Mutations of a minibinder against a DUF2750 domain-containing protein

The binder covers an extended surface of a DUF2750 domain-containing protein from Salinisphaeraceae, running from helices near the two ends of the target chain, along a strand and across neighbouring loops. All structures are computed rather than measured, as is every verdict on whether a mutation strengthens, weakens or preserves binding.

Target sequence: MDDTENANTRAERFLREAADNQQVWGLTDGDGWAVCGDDDITTVVLWSQRPEAEAALPRFPGYATAAIEFVTLVEAILPALARHGVWVGANLTPELAGLDLDPEELRAALQDSRS

Starting binder, 94 residues: MRRFTARIRVIAYTPDGESTDDYEETIYEADLRRAKIRARYRAIRNGPFEELGDGDTVRISGEVIDDDDEDEVEPFEFKGLRHRKARPPRRKAV

A model of the two together, with the target as the first chain:
Amino acid sequence: MDDTENANTRAERFLREAADNQQVWGLTDGDGWAVCGDDDITTVVLWSQRPEAEAALPRFPGYATAAIEFVTLVEAILPALARHGVWVGANLTPELAGLDLDPEELRAALQDSRS
Amino acid sequence: MRRFTARIRVIAYTPDGESTDDYEETIYEADLRRAKIRARYRAIRNGPFEELGDGDTVRISGEVIDDDDEDEVEPFEFKGLRHRKARPPRRKAV
């Protein structure tokens, strides 16, 4: 195993696998999607693989993994995040480190990947 | 398979100011759309994000050109990439 993932490869993999799998994984408590961030920036946490979302569950008591269909992500969720100024954390580590992506830019990139 | 040239500009925005990196890549793909997708993925994967401080941002822009039909050009951008360190969860989502 000669390759260690970093923030760059995790974000690239999120884009590629979201399109390949036609779904992503978030964490929900029944009322909304899990977020992280500091005083200024709110970031929704999404993963392209369920086991990675599960690895973050210890940080989000009361949450469970939930699949988000690609169409729902592109057509509903990302536009809503853009309206509220909320970023997308793409395949973040369990410590919630990595790249935040602008939801409008992410939506455009995912639209390019549609058949 | 067709041969494409991707011309990429990466701009990093740090407290010290802007830094710019321009480069070209050769891409072999079935069509221009797929070449553009591959160019974007490579630009993100190879970007300078590990060298950035917490909260620094990167803008990627470029174009992909069909080497056998130079009138066929497809631009792309990814303007909102922000590197963040470990951070706490928050209570509620959007």

In the starting model, the binder's first helix lies against the target helices bearing E12 and D112. Its fourth strand pairs with the target backbone at G98 and D100, and its tail continues past target V35, G37 and L96. Each mutant is built on and compared with the reference, the best design up to that point.

With G80->N, in the fourth strand, the binder is predicted to hold the target more tightly. Glycine only grazes the target, whereas asparagine packs against target W87 and D102 and hydrogen-bonds to D102, including backbone to backbone. It probably fills an empty spot and extends the strand pairing. This mutant becomes the reference.

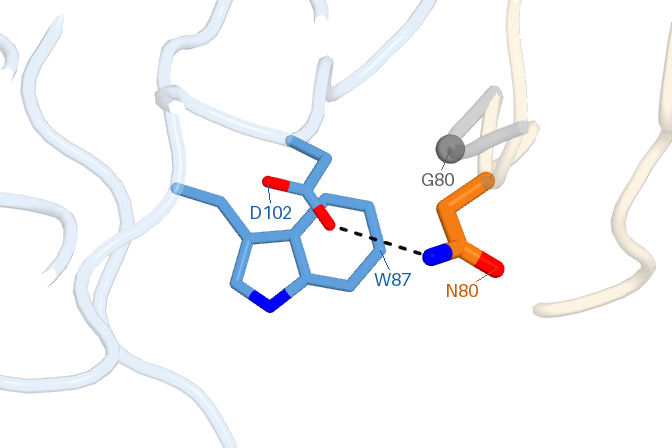
G80->N beside target W87 and D102, with the old side chain gray, the new one orange and target residues blue. The close-ups each come from a single predicted structure, whose polar contacts are dashed; the discussion ignores those that don't recur across predictions.

Per the model, R40->F in the first helix probably lowers affinity. Arginine rests on target A109 and forms a salt bridge with D112, while phenylalanine instead contacts target L15. Here the new hydrophobic contact apparently does not make up for those given up, and the mutation is dropped.

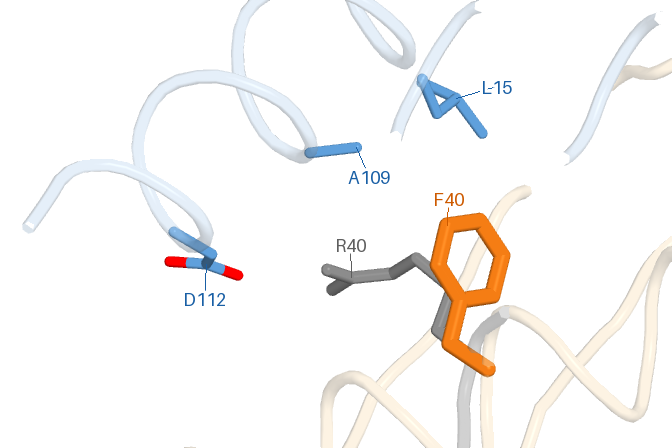
R40->F with target L15, A109 and D112.

The tail mutant P88->D outperforms the reference in predicted binding. Proline makes only glancing contacts, but aspartate forms a salt bridge with target R59. Pairing opposite charges plausibly secures this stretch of the tail, and D88 joins N80 in the reference.

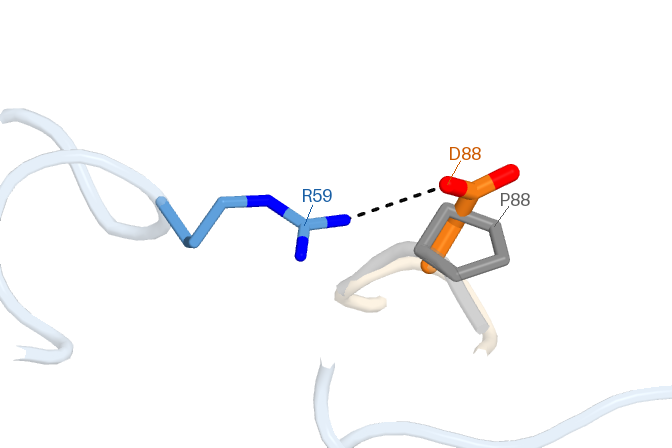
P88->D with target R59.

Following R87->S, also in the tail, the binder is expected to bind more weakly. Arginine packs on target C36 and L96 and forms a salt bridge with D100. Serine keeps the hydrogen bonds to target R59, E95 and L96 but loses the packing and the bridge, which suggests that the long, charged side chain itself contributes. The reference keeps R87.

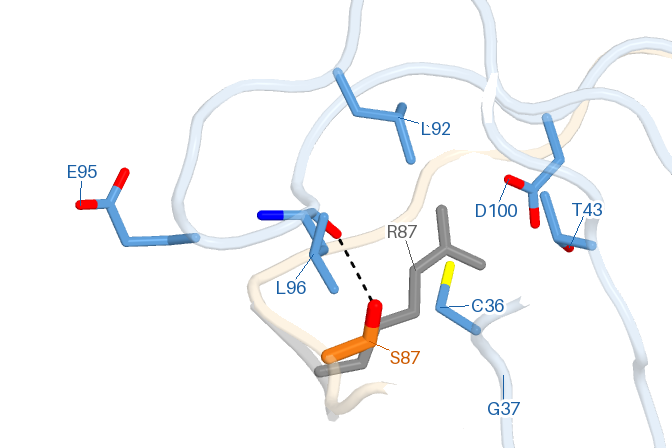
R87->S among target C36, E95, L96 and D100.

From what the model says, R87->D likely diminishes binding sharply. Aspartate retains none of the arginine's bonds and merely brushes target E95, and binder D88 loses its bridge to target R59. A negative charge probably sits poorly near the acidic E95 and D100. It is not retained.

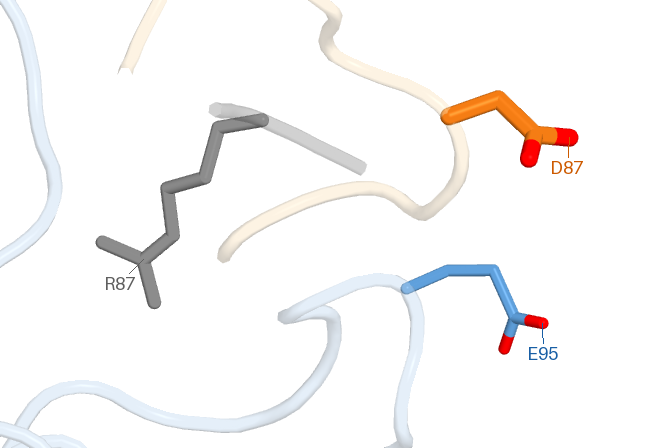
R87->D near target E95, with the old binder superimposed on the new pose.

If K36->V, E50->D and F78->Y are introduced together, the predicted complex is much looser. In the first helix, valine gives up the lysine's salt bridge to target D112. In the following loop, aspartate loses the glutamate's hydrogen bond to target N6. In the fourth strand, phenylalanine packs against target L101, E105, L106 and A109, while tyrosine makes only marginal contact, and binder N80 comes away from target D102. The loss cannot be assigned to any one mutation, and all are discarded.

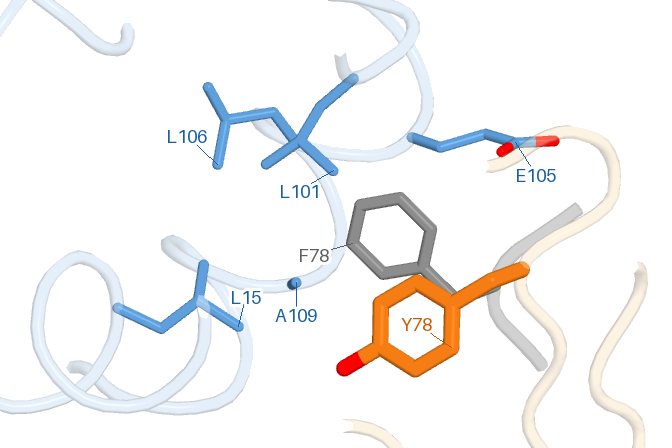
F78->Y with target L15, L101, E105, L106 and A109.

With R87->W, P89->Q and V94->K in the tail, the modelled binder holds the target far less tightly. None of the new residues keeps a steady contact. The arginine's network disappears, as does the proline's packing on target R59, F60 and L96, while the valine had little contact to lose. The tail seems to loosen as a unit, and the reference stands.

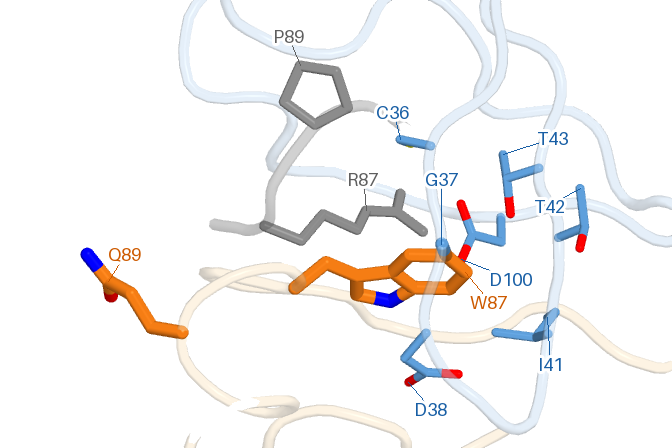
R87->W and P89->Q near target C36, G37, T43 and D100.

Per the model, the combination of I44->Y, F49->V and V94->Y probably lowers affinity greatly. In the reference, I44 in the first helix packs on target E12, and F49 in the next loop lies against target N8 and L99. The mutant cannot be placed reliably on the target, so its contacts are unknown. Crowding at position 44 or a gap at 49 is possible but unproven. The set is dropped.

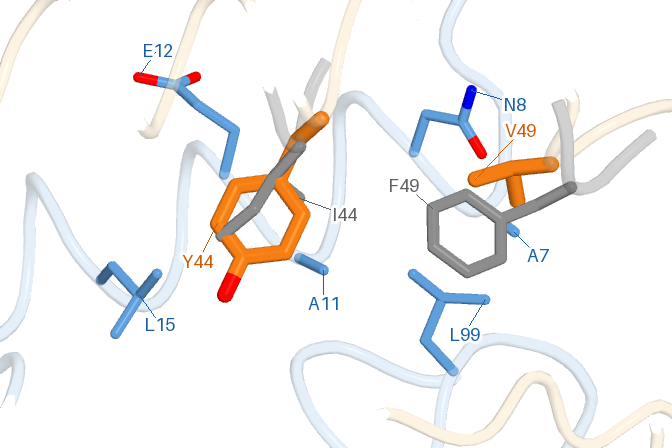
I44->Y and F49->V near target N8, E12, L15 and L99, with the mutant superimposed on the earlier pose.

The fourth-strand mutant R82->V roughly matches the reference in predicted binding. Like arginine, valine packs on target W87 and keeps the backbone hydrogen bond with D100. The position appears to work through strand pairing and modest packing, with no need for charge. Without a gain, R82 stays.

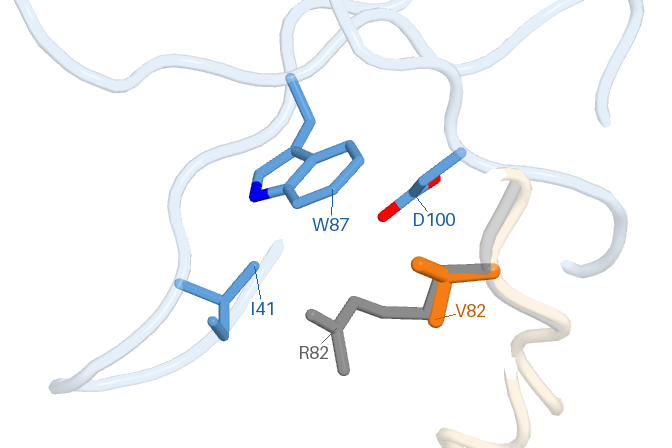
R82->V with target I41, W87 and D100.

Following F78->H, computed binding is much weaker. Histidine loses the phenylalanine's packing on target L101 and L106 and only skims E105 and A109, and binder N80 again separates from target D102. The smaller, more polar ring probably suits this largely hydrophobic patch poorly. It is not carried forward.

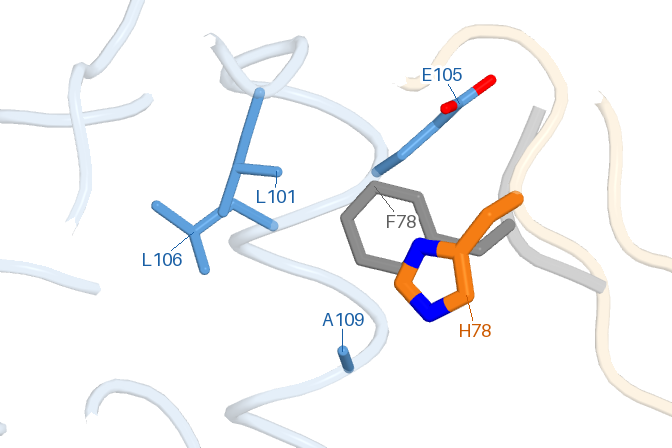
F78->H with target L101, E105, L106 and A109.

From what the model says, combining R40->F, Y41->V and F78->A likely diminishes binding severely. The mutations remove the arginine that pairs with target D112, the tyrosine that covers target E12, L15 and R16, and the phenylalanine on target L101 and L106. No dependable pose emerges, so the individual effects remain unresolved, although stripping so much from the helical site is a plausible cause. The reference is unchanged.

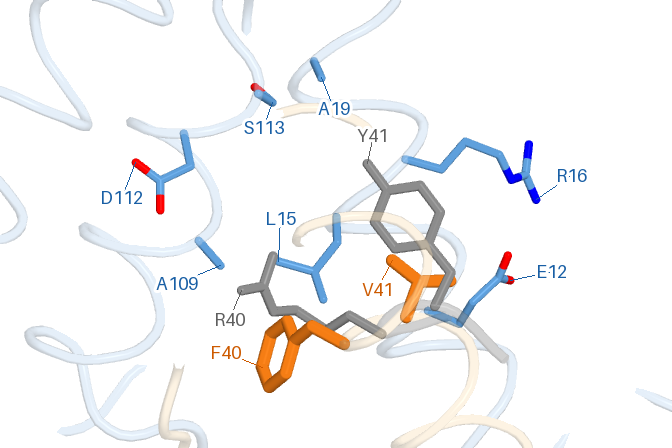
Y41->V and R40->F near target E12, L15, R16, A109 and D112.

If R87->L is engineered into the binder, the target is expected to find it a far looser partner. Leucine packs on target G37 but reproduces neither the arginine's hydrogen bonds nor its bridge to D100. Binder D88 and R90 also lose their holds on target R59 and V35, respectively. Hydrophobic bulk seems no substitute for this polar network, and R87 stays.

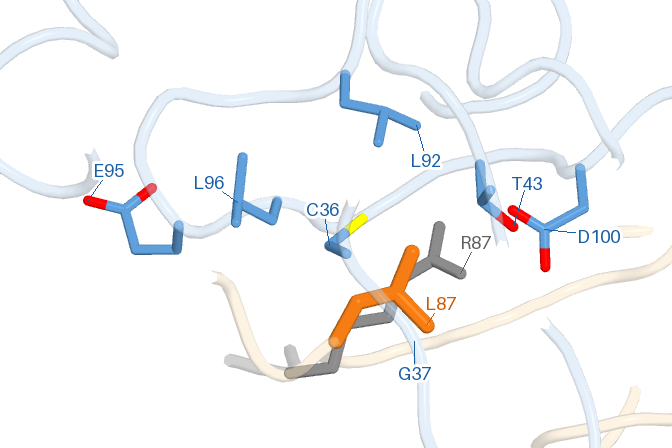
R87->L among target C36, G37, E95, L96 and D100.

With R87->H, the binder appears in the model to bind much less tightly. Histidine finds no stable contact in the arginine's place. Being shorter and mostly uncharged, it presumably cannot reach and pair with target D100. It too is set aside.

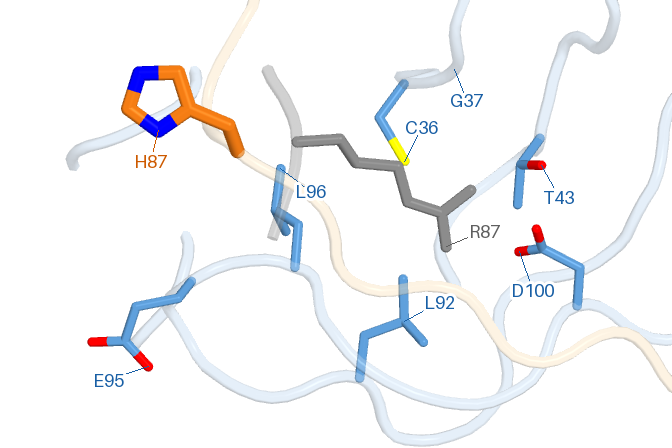
R87->H among target C36, E95, L96 and D100.

Per the model, D54->N, F78->M and R91->F together probably boost affinity. In the tail, R91 has no steady contact, whereas phenylalanine packs against target F60 and Y63, adding an aromatic patch to the interface. Methionine keeps the packing of F78 on target L101, E105 and A109, though not on L106. The loop residue N54 comes only fleetingly near target D38, and binder N80 loses its backbone bond to target D102. The new aromatic contact is an attractive explanation, but no mutant isolates it. All three mutations enter the reference.

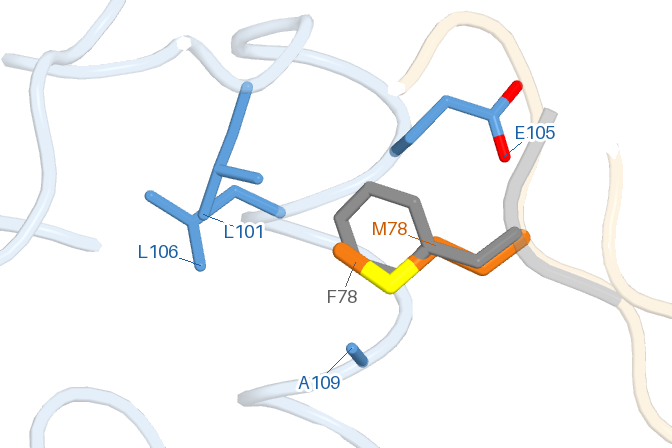
F78->M with target L101, E105, L106 and A109.

The mutant carrying R40->L, V73->T and R87->N underperforms this reference in predicted binding. Leucine lacks the salt bridge to target D112 and hardly reaches A109. Asparagine loses the arginine's links to target T43, L96 and D100, while position 73, in the fourth strand, stays off the interface. The earlier single mutants make position 87 a likely contributor, though the effects are not separated here. None is kept.

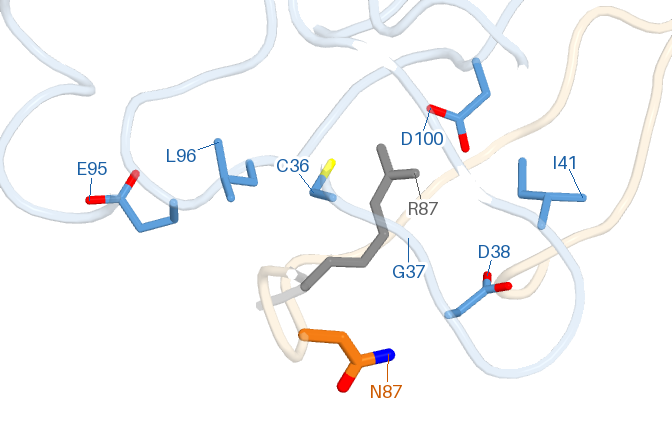
R87->N among target C36, G37, E95, L96 and D100.

Following R40->F, now made on the reference containing N54, M78, D88 and F91, the binder is predicted to bind about as strongly as before. The bridge to target D112 is again lost, but phenylalanine this time packs on both target L15 and A109, and binder M78 shifts from target A109 to L106. Fuller packing may offset the missing charge, so the cost of this mutation seems to depend on its surroundings. R40 is retained.

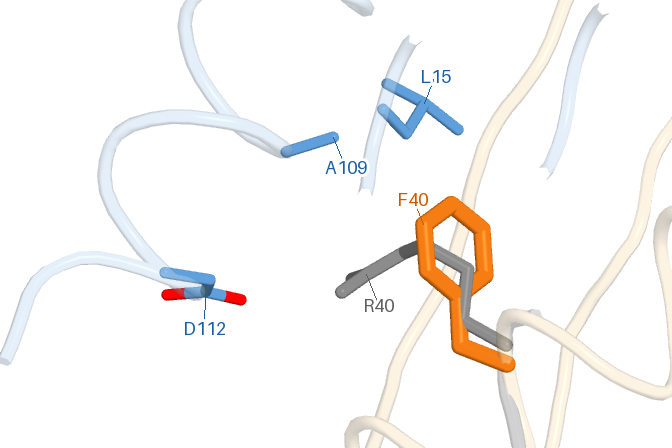
R40->F with target L15, A109 and D112.

From what the model says, A86->K in the tail likely has little effect on binding. Alanine packs on target E95, whereas lysine barely meets it and forms no salt bridge despite the opposite charge. Binder R87 loses its backbone bond to target E95 but gains packing on L96, and these shifts may cancel. A86 stays.

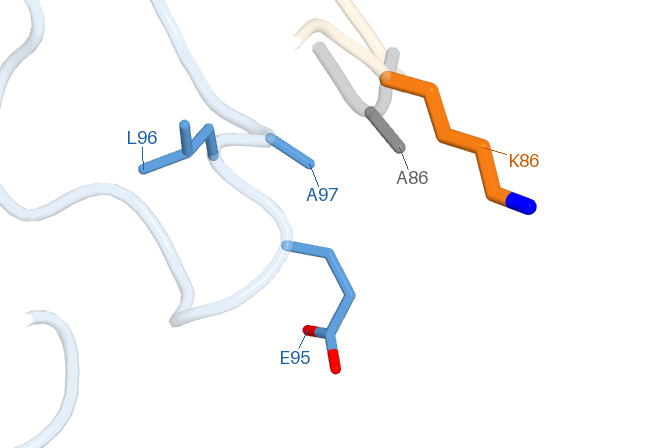
A86->K with target E95, L96 and A97.

The best design overall carries D54->N, F78->M, G80->N, P88->D and R91->F. It is predicted to bind far better than the starting binder, and its interface is modelled with confidence.

Final sequence: MRRFTARIRVIAYTPDGESTDDYEETIYEADLRRAKIRARYRAIRNGPFEELGNGDTVRISGEVIDDDDEDEVEPFEMKNLRHRKARDPRFKAV

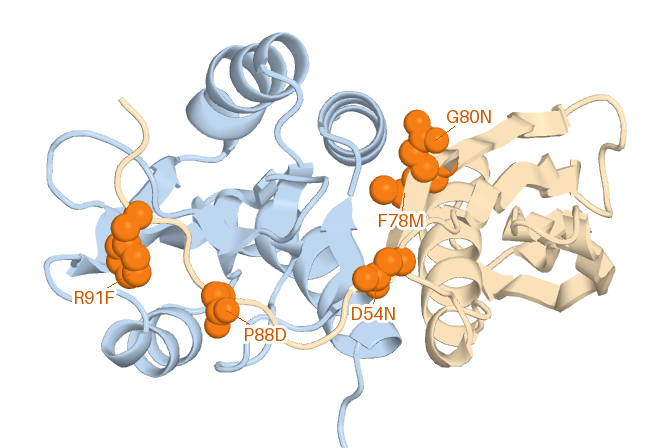
The final complex, with the target pale blue, the binder pale orange and side chains that differ from the start as orange spheres.

For this target, the predictions favor a binder that anchors its tail with arginine at position 87, beside target D100. Serine there weakens predicted binding, and aspartate, leucine and histidine do so sharply. Nearby, the models favor aspartate at 88 to meet target R59. The best design also keeps P89 against target F60 and L96 and places F91 on target F60 and Y63, although neither was varied alone.

Along the strand, the predictions favor asparagine at 80 against target D102 and a sizeable nonpolar side chain at 78, phenylalanine or methionine, over target L101 and A109. Histidine at 78 is best avoided, and tyrosine and alanine appear only in combinations that fare badly. Position 82 accepts valine with its backbone pairing intact, and lysine at 86 adds nothing. At the helical site, the models support keeping K36 and R40 opposite target D112, though phenylalanine can stand in at 40 in one setting. Y41, I44 and F49 supply the packing there, and combinations that replace them leave no reliable predicted complex.